# A nanobody against a globin family profile domain-containing protein

The target is a globin family profile domain-containing protein from a viral metagenome.

Target sequence: MSETDILIEFKTSLINFFDELIDQFPNEGDLIVIRIFLKDQIPIKDIMDIFLLKINKDDQHLKKMVKERNESFFLDHNIFDSLGRDRINHFKKIWRSGNLDQEDKLVIWKWVDLFIHISDKYVKAKNP

Starting nanobody, numbered sequentially rather than by an antibody scheme: EVQLVESGGGLVQAGGSLRLSCVASGIDIELNVMAWYRQPPGNERDWVATIYEDQTYYADSVKGRFTVSRDNAKNTLYLQMNSLEPEDTATYYCWDFLHNIWGQGTLVTVSS

A model of the two together, with the target as the first chain:
């Protein structure tokens, strides 16, 4: 796959993830705004570059914590904090509120696994 | 520098109407995602409405009663609030997503 095809996959996957969140939390307007932003207002290469910075920080510490499903670390250092610090605090409240059961949380972890996988493909395509 | 200034808040009886304004400087609201949020006394900010291009989105609690709009020539965002209820009492904020900039807020009090 070309770099462009992989970036399209990343963008599509992010939009699908936020569409599922919006479906479950239709009154969380921040999710709608983020979806619009990702679709139409920021180059997806910039989002990928920020994502790669975060997962490779500290000898890939975030990547290891995601593999271990470390909630505390993920909530404090998650991949979405580039969208604004106020958004991290709001996500933490949703996650801890009891509105997400264990299966919902597992689905979110699997989405994060997918984003990491796509980012690995992107790095390989840049350095063949 | 981006600046957002809300106005139009006040005291209104239940069933009444108000129109809020948010004048923007330093950005072009036509090109941006703009939103209204509100903070009821002693509570956290809740989303009210979002506008982007010709698309509008509303929280369930205000759908059918509130209308978000803009006047691009005046660089001004509006929130038309009809059939106001005491539960609509809050400080209302406009918000620019791209710069993460909030206005100072305008207080709306709805008496029963």
């Amino acid at each position: 796959m070309s770099e462009t095809d992989i970036l399209i996959e990343f963008k599509t996957s992010l939009i699908n993830f936020f569409d599922e969140l919006i479906d479950q939390f239709p009154n969380e307007g921040d999710l709608i705004v983020i979806r619009i932003f990702l679709k139409d207002q920021i180059p997806i290469k910039d989002i990928m570059d920020i994502f790669l910075l975060k997962i490779n920080k500290d000898d890939q510490h975030l990547k290891k914590m995601v593999k271990e499903r470390n909630e505390s670390f993920f909530l404090d250092h998650n991949i979405f904090d580039s969208l604004g610090r106020d958004r991290i605090n709001h996500f933490k409240k949703i996650w801890r509120s009891g509105n997400l059961d264990q299966e919902d949380k597992l689905v979110i972890w699997k989405w994060v696994d997918l984003f990491i996988h796509i980012s690995d493909k992107y790095v390989k395509a840049k350095n063949p | 520098e981006v600046q957002l200034v809300e106005s139009g808040g006040g005291l209104v009886q239940a069933g009444g109407s108000l129109r809020l304004s948010c004048v923007a400087s330093g950005i072009d609201i036509e090109l941006n995602v703009m939103a209204w949020y509100r903070q009821p006394p002693g509570n956290e900010r809740d989303w009210v409405a979002t506008i982007y291009e010709d698309q509008t989105y509303y929280a369930d609690s205000v759908k059918g009663r509130f209308t978000v709009s803009r006047d691009n020539a005046k660089n001004t965002l509006y929130l038309q609030m009809n059939s106001l209820e005491p539960e609509d009492t809050a400080t209302y904020y406009c918000w620019d997503f791209l710069h993460n900039i909030w206005g100072q807020g305008t207080l709306v009090t709805v008496s029963s």

All structures and binding outcomes here are computer predictions, and none has been measured.

## Side chains of CDR2 and CDR3

Q: What is the predicted verdict on swapping the binder's Ala59 to Gly, in CDR2?

A: Indifferent, with no real change in predicted binding. The swap removes a methyl group and gives the backbone more freedom. Neither the starting design nor the mutant can be placed on the target with confidence, so there are no reliable contacts to compare. Ala59 stays.

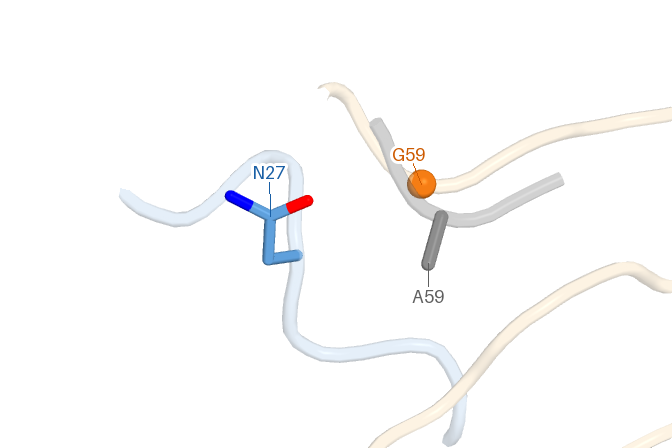
The binder's Ala59 to Gly near the target's Asn27, with the old side chain in gray, the new one in orange and target residues in blue. Each close-up shows one of several predicted models, with close polar atoms joined by dashes; the text follows the consensus of the predictions, so the two can differ.

Q: How does swapping the binder's Tyr52 to Met, also in CDR2, affect affinity?

A: Predicted affinity decreases. Methionine is hydrophobic and fairly long, but it lacks tyrosine's flat ring and hydroxyl. Either feature could matter, though with both poses uncertain, the contacts cannot say which. The starting sequence remains the best design so far.

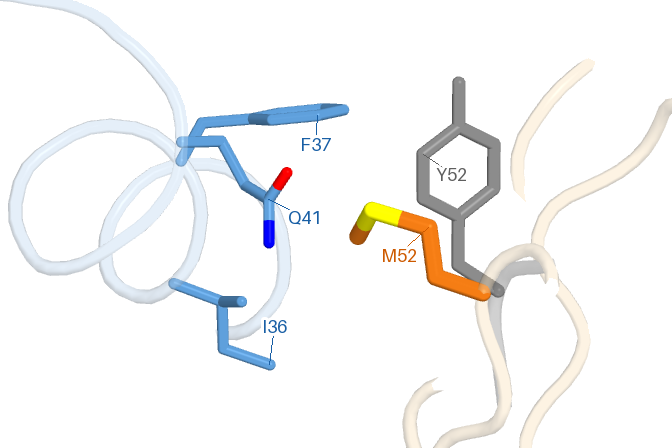
Tyr52 to Met near the target's Ile36, Phe37 and Gln41, with the old binder laid onto the new pose.

Q: Does swapping Phe97 to Asp, in CDR3, make the binder bind the target better?

A: No, it is predicted to bind worse. A large hydrophobic ring gives way to a small charged group, which is generally costly to bury. That is only a possible cause, since neither version settles into a trustworthy pose. Phe97 is retained.

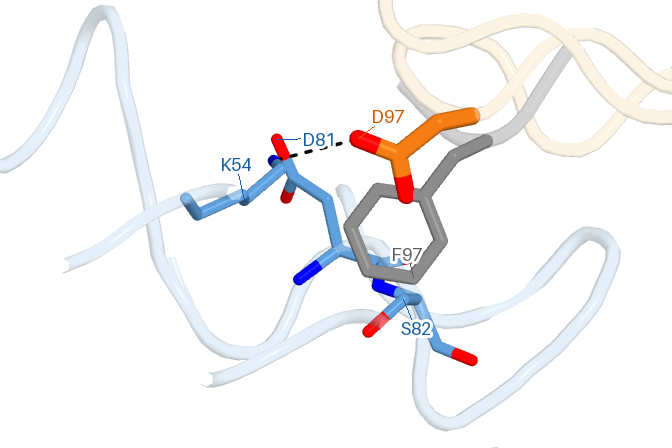
Phe97 to Asp near the target's Lys54, Asp81 and Ser82, with the old binder laid onto the new pose.

Q: What is the expected outcome of swapping the binder's Tyr57 to Ser, in CDR2?

A: Probably diminished binding, by prediction. Serine has a hydroxyl but none of the ring's bulk, which hints that the ring is useful. The placement is again too uncertain to identify a lost contact, and the swap is dropped.

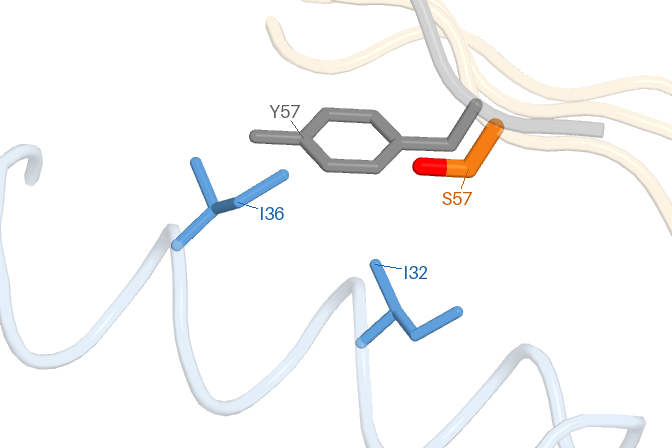
Tyr57 to Ser, shown with the target's Ile32 and Ile36.

Q: True or false: a mutant with Leu98 to Asn, in the binder's CDR3, binds about as well as the best design so far?

A: False; the mutant is predicted to bind better. The binder, previously without a reliable placement, now has one. Asn98 forms a hydrogen bond with the target's Gln41, and its backbone forms another with the target's Arg85. Asparagine is close to leucine in size, but its amide can both donate and accept hydrogen bonds, which plausibly suits these polar neighbours. This mutant becomes the best design so far.

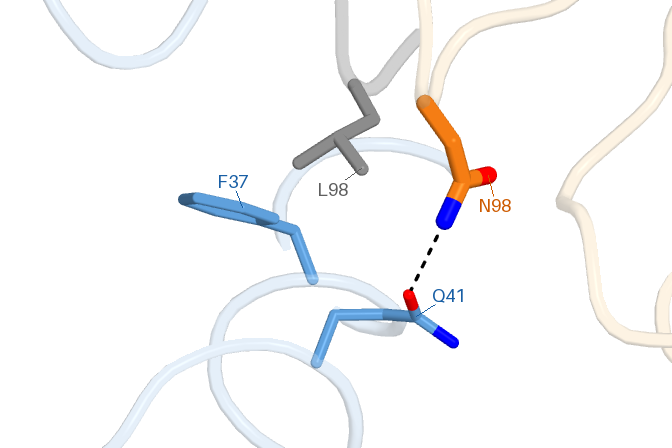
Leu98 to Asn, shown with the target's Phe37 and Gln41.

Q: With Asn98 in place, what is the verdict on the binder's Tyr52 to Thr?

A: Strongly unfavorable, with much weaker predicted binding. Tyr52 lies against the target's helical residues Ile36 and Asp40 and hydrogen-bonds to Gln41. With threonine, the binder no longer docks convincingly. Its hydroxyl sits close to the backbone, so it probably lacks the reach to replace tyrosine. Tyr52 stays.

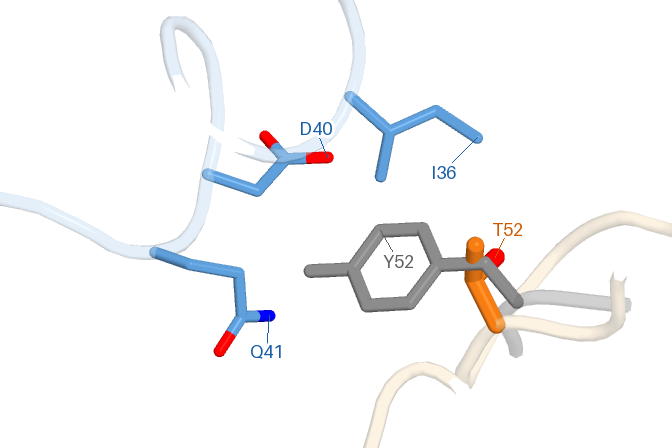
Tyr52 to Thr, shown with the target's Ile36, Asp40 and Gln41.

Q: What effect does the binder's Asn98 to Gln have on affinity?

A: Computed affinity decreases. Glutamine offers the same amide on a chain one carbon longer. It still hydrogen-bonds to the target's Gln41, but the backbone bond to Arg85 disappears. The extra length may make the loop fit less well even though the polar chemistry is preserved. Asn98 is kept.

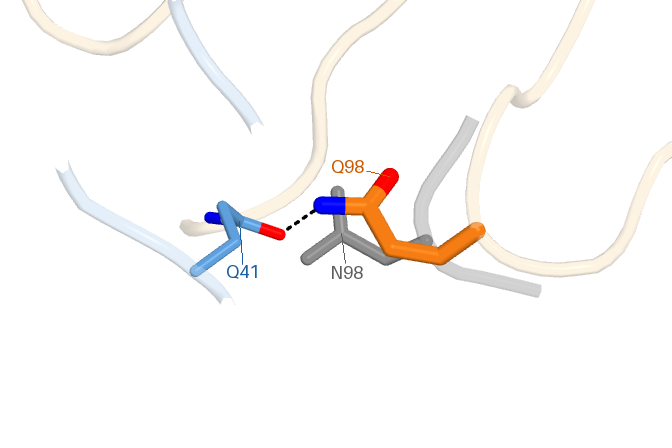
Asn98 to Gln, shown with the target's Gln41.

Q: Does the binder's Tyr52 to Ala improve binding?

A: No, predicted binding is far worse. Alanine leaves only a methyl group where tyrosine meets the target's Ile36, Asp40 and Gln41, and the pose becomes unreliable. Taken with threonine, this suggests that a short side chain cannot span the gap to the target's helix. The swap is discarded.

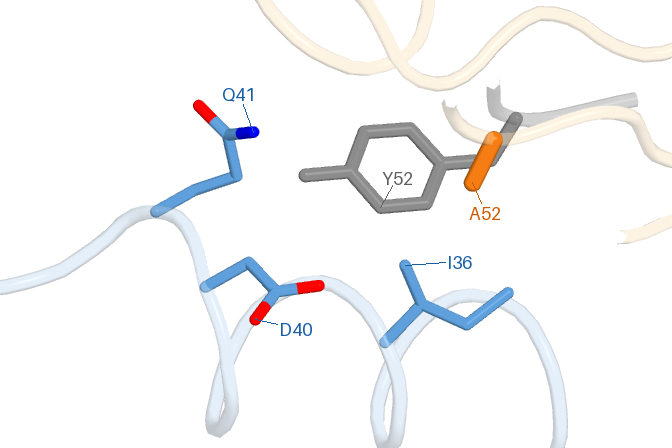
Tyr52 to Ala, shown with the target's Ile36, Asp40 and Gln41.

Q: What outcome is expected from the binder's Tyr57 to Ile?

A: Binding is expected to diminish. Tyr57 rests on the target's Ile32 and Ile36, which lie about one helical turn apart. Isoleucine might seem a natural partner for them, yet the mutant has no dependable pose. Since serine also loses ground, the likely requirement is a broad ring, which neither a hydroxyl nor a branched hydrocarbon replaces. Tyr57 remains.

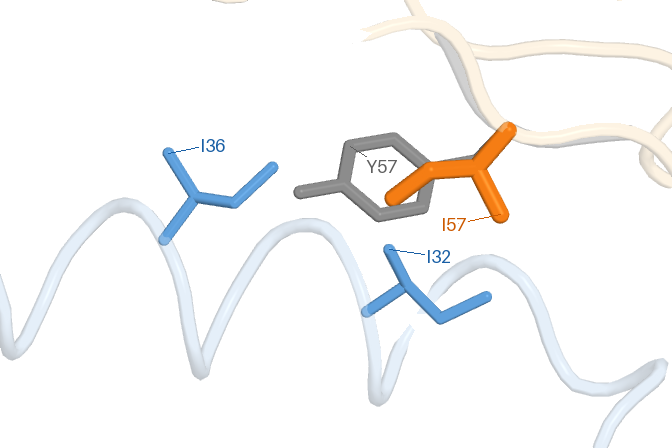
Tyr57 to Ile, shown with the target's Ile32 and Ile36.

## The CDR3 loop

Q: True or false: swapping the binder's Phe97 to Tyr leaves binding about the same?

A: False; modelled binding is better. Phe97 packs against the target's Val33, Phe37 and Arg85, and tyrosine keeps all of that. It also gains a hydrogen bond to the backbone of the target's Leu83, while its own backbone bonds to Arg85. The benefit probably comes from adding a polar anchor without giving up the ring, which the earlier aspartate lacked. The mutant, carrying Asn98 and Tyr97, is now the best design so far.

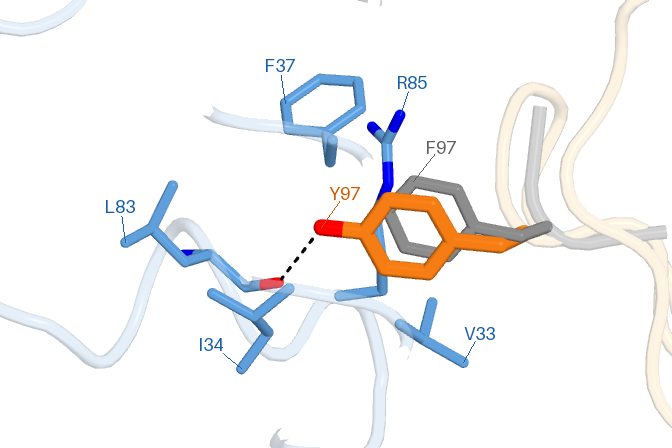
Phe97 to Tyr, shown with the target's Val33, Ile34, Phe37, Leu83 and Arg85.

Q: Next to Tyr97, what is the verdict on the binder's Asn98 to Phe?

A: Strongly unfavorable, as predicted binding is much weaker. Asn98 links to the target's Gln41 through its side chain and to Arg85 through its backbone, whereas the phenylalanine mutant cannot be placed reliably. The ring has no way to replace the amide's hydrogen bond and may also be too bulky. Asn98 stays.

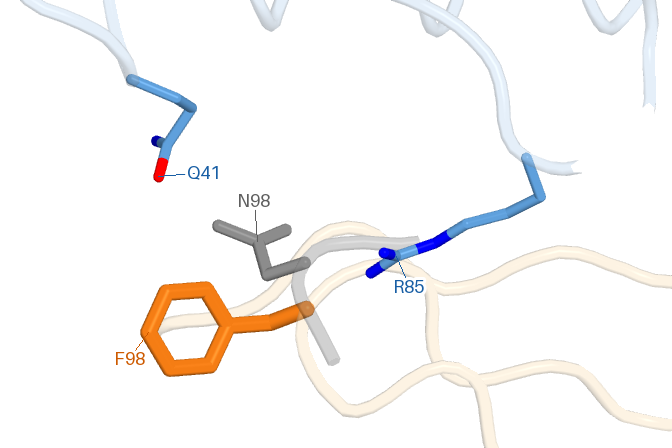
Asn98 to Phe, shown with the target's Gln41 and Arg85.

Q: How does the binder's Asn98 to Leu, a return to the starting residue, affect affinity?

A: Predicted affinity falls sharply. Leucine only grazes the target's Arg85, and the hydrogen bonds from this position to Gln41 and Arg85 are gone. In CDR1, the binder's Leu31 also loses its backbone bond to Gln41. Because leucine is near asparagine in size, missing polarity is a likelier cause than bulk, and Tyr97 does not make up for it. The reversal is not kept.

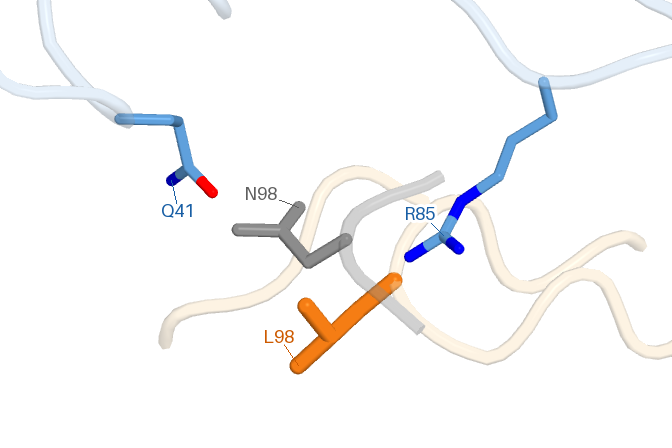
Asn98 to Leu, shown with the target's Gln41 and Arg85.

Q: Does Asn98 to Gln improve binding now that the binder carries Tyr97?

A: No, it is again predicted to bind worse. This time Gln98 keeps both the hydrogen bond to the target's Gln41 and the backbone bond to Arg85, but the binder's Leu31 loses its backbone bond to Gln41. Each glutamine mutant thus gives up a different bond, suggesting that the longer amide fits only at some cost nearby. Asn98 is retained.

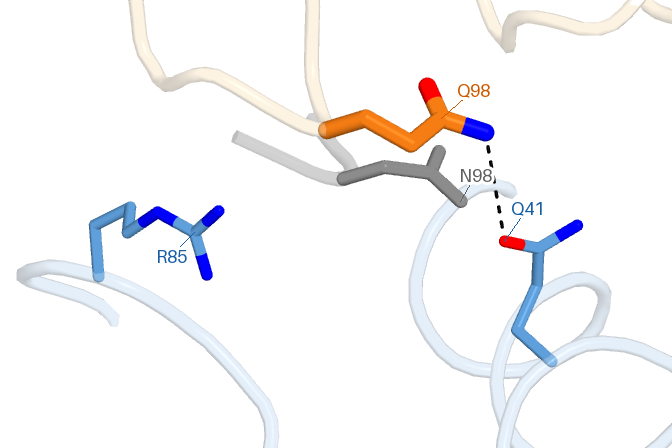
Asn98 to Gln in the Tyr97 design, shown with the target's Gln41 and Arg85.

Q: What is the expected outcome of the binder's Asn98 to Asp?

A: Greatly diminished binding is expected. Asp98 keeps the backbone bond to the target's Arg85 but loses the bond to Gln41. The binder's Leu31 and Tyr52 lose their hydrogen bonds to Gln41 too, and its Tyr57 comes away from the target's Ile36. A new contact between the binder's Asp60 and the target's Pro26 does not compensate.

Aspartate has nearly asparagine's shape, but it is charged and its side chain cannot donate a hydrogen bond. The site therefore seems to prefer a short, neutral amide, and Asn98 stays.

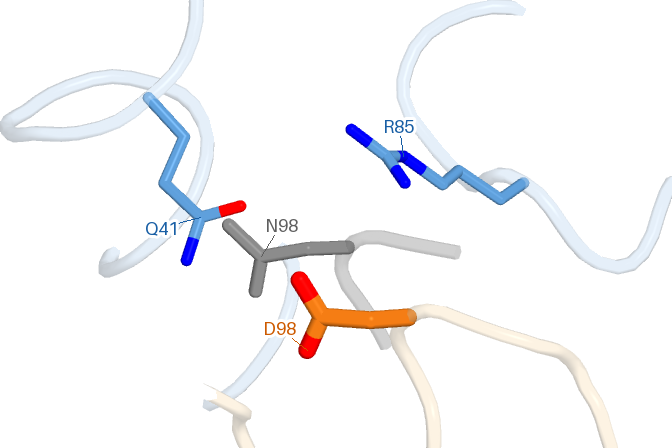
Asn98 to Asp, shown with the target's Gln41 and Arg85.

## CDR1 and the neighbouring CDR2

Q: True or false: swapping the binder's Val33 to Ile, in CDR1, leaves binding about equal to that of the best design so far?

A: False; the mutant binds better in the prediction. The binder's valine touches the target's own Val33 and Ile36. Isoleucine keeps those contacts and extends to Phe37 and Gln41, while the binder's Tyr52 now packs against Gln41 as well. One added carbon appears to fill spare room along this largely hydrophobic helix face. Ile33 joins Tyr97 and Asn98 in the best design so far.

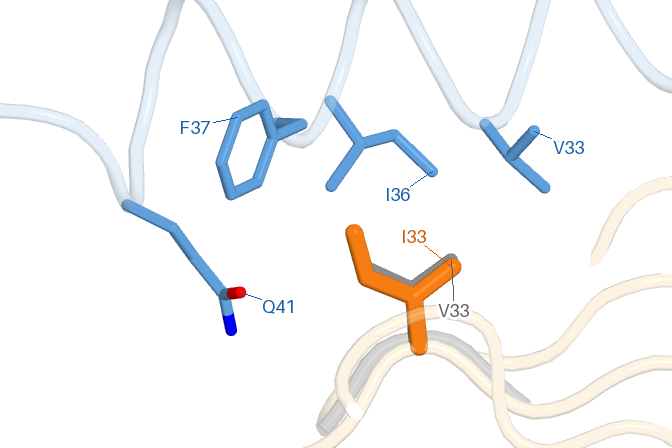
The binder's Val33 to Ile, shown with the target's Val33, Ile36, Phe37 and Gln41.

Q: What is the verdict on the binder's Leu31 to Asn, also in CDR1?

A: Indifferent, with predicted binding essentially unchanged. Both residues hydrogen-bond to the target's Gln41 through the backbone. That bond needs no particular side chain, which may be why a hydrophobic residue and a polar one serve equally here. Leu31 is left in place.

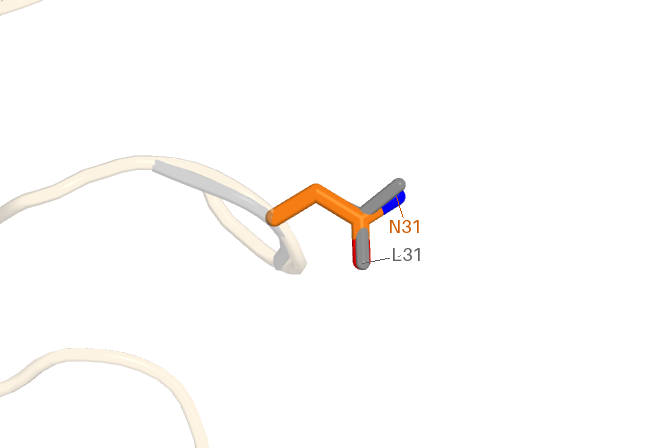
Leu31 to Asn, with no target residue close enough to be drawn.

Q: What effect does the binder's Tyr52 to Lys, in CDR2, have on affinity?

A: Modelled affinity decreases. In this design Tyr52 packs against the target's Ile36, Asp40 and Gln41. Lysine still reaches Ile36 and Gln41 but loses Asp40, forming no salt bridge despite their opposite charges. Like methionine, it costs less than the short residues do, although the designs they are tested in differ. Length seems to recover part of what the ring provides. Tyr52 is kept.

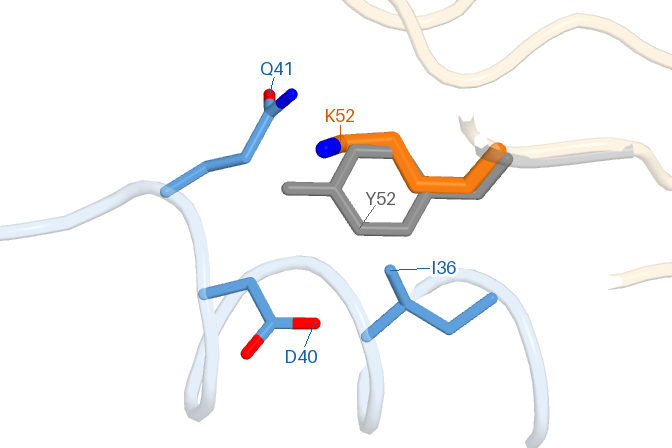
Tyr52 to Lys, shown with the target's Ile36, Asp40 and Gln41.

Q: Does the binder's Gln55 to Glu, in CDR2, make it bind better?

A: No, predicted binding stays about the same. Gln55 only brushes the target's Asp40, and glutamate puts a negative charge close to that negative residue. Repulsion might be expected, but no clear penalty appears, perhaps because water screens so marginal a contact. Gln55 stays.

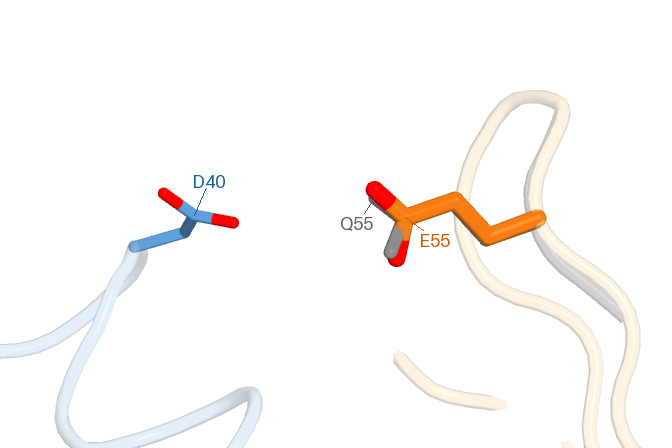
Gln55 to Glu, shown with the target's Asp40.

Q: What outcome is expected from the binder's Ile33 to Pro, in CDR1?

A: Binding is expected to be far weaker. Of isoleucine's contacts with the target's Val33, Ile36, Phe37 and Gln41, proline keeps only Phe37. Elsewhere in the binder, Leu31 loses its backbone bond to Gln41, Tyr57 loses Ile36, and Trp95 loses the target's Arg85. Proline has little reach, restricts the backbone and lacks a backbone NH, so it probably disturbs the surrounding fit as well as leaving a gap. Ile33 is retained.

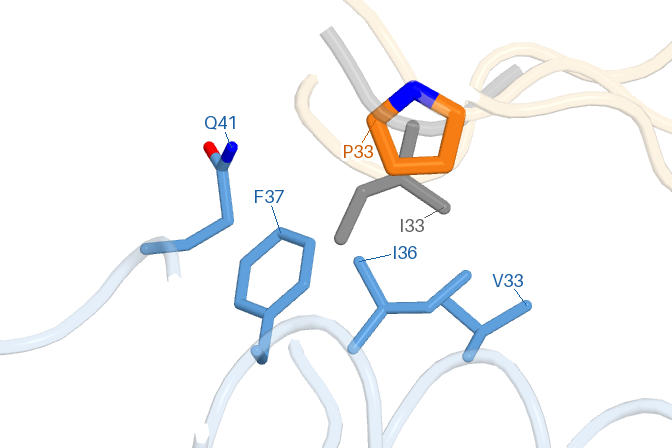
The binder's Ile33 to Pro, shown with the target's Val33, Ile36, Phe37 and Gln41.

## The interface as a whole

The best design overall carries Val33 to Ile, Phe97 to Tyr and Leu98 to Asn. It is predicted to bind far better than the start, with moderate confidence in the modelled interface.

Final sequence: EVQLVESGGGLVQAGGSLRLSCVASGIDIELNIMAWYRQPPGNERDWVATIYEDQTYYADSVKGRFTVSRDNAKNTLYLQMNSLEPEDTATYYCWDYNHNIWGQGTLVTVSS

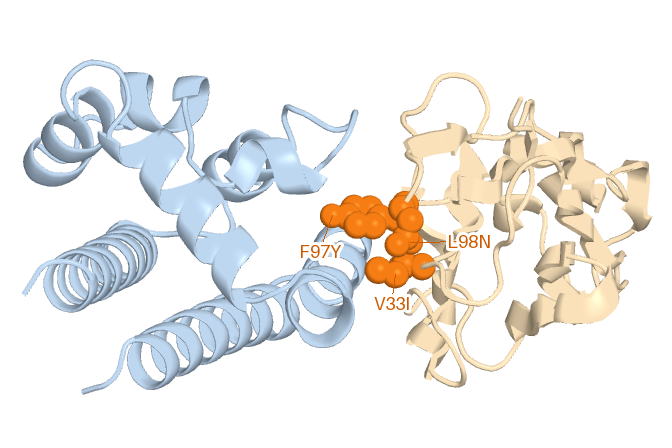
The whole final complex, with the target in pale blue, the binder in pale orange and the side chains that differ from the start as orange spheres.

Several binder residues contribute contacts without having been swapped, so their preferences are untested. In the framework, Tyr37 hydrogen-bonds to the target's Asp30, Trp47 lies against Asn27, Gly29 and Ile32, and Asp60 hydrogen-bonds to Asn27. In the loops, Thr50 touches the target's Val33, Trp95 meets Val33, Arg85 and Arg87, and Asn100 rests against Arg85.

The predictions favor a binder that covers the target's hydrophobic helix face at Ile32, Val33, Ile36 and Phe37, with polar anchors at Gln41 and around Leu83 and Arg85. On the binder, that means isoleucine at 33 to fill the space against the helix, and tyrosine rings at 52 and 57 to lie along it. Position 97 does best with a ring whose hydroxyl can reach the target's Leu83 backbone. Position 98 does best with asparagine, whose short, neutral amide still bonds to Gln41 in the final model, although its backbone bond to Arg85 is no longer seen.

Binder positions 31, 55 and 59 each tolerate the one swap tried. The predictions argue against proline at 33, replacing the rings at 52, 57 or 97, and a longer, hydrophobic or negatively charged side chain at 98. Short residues at 52 are especially costly.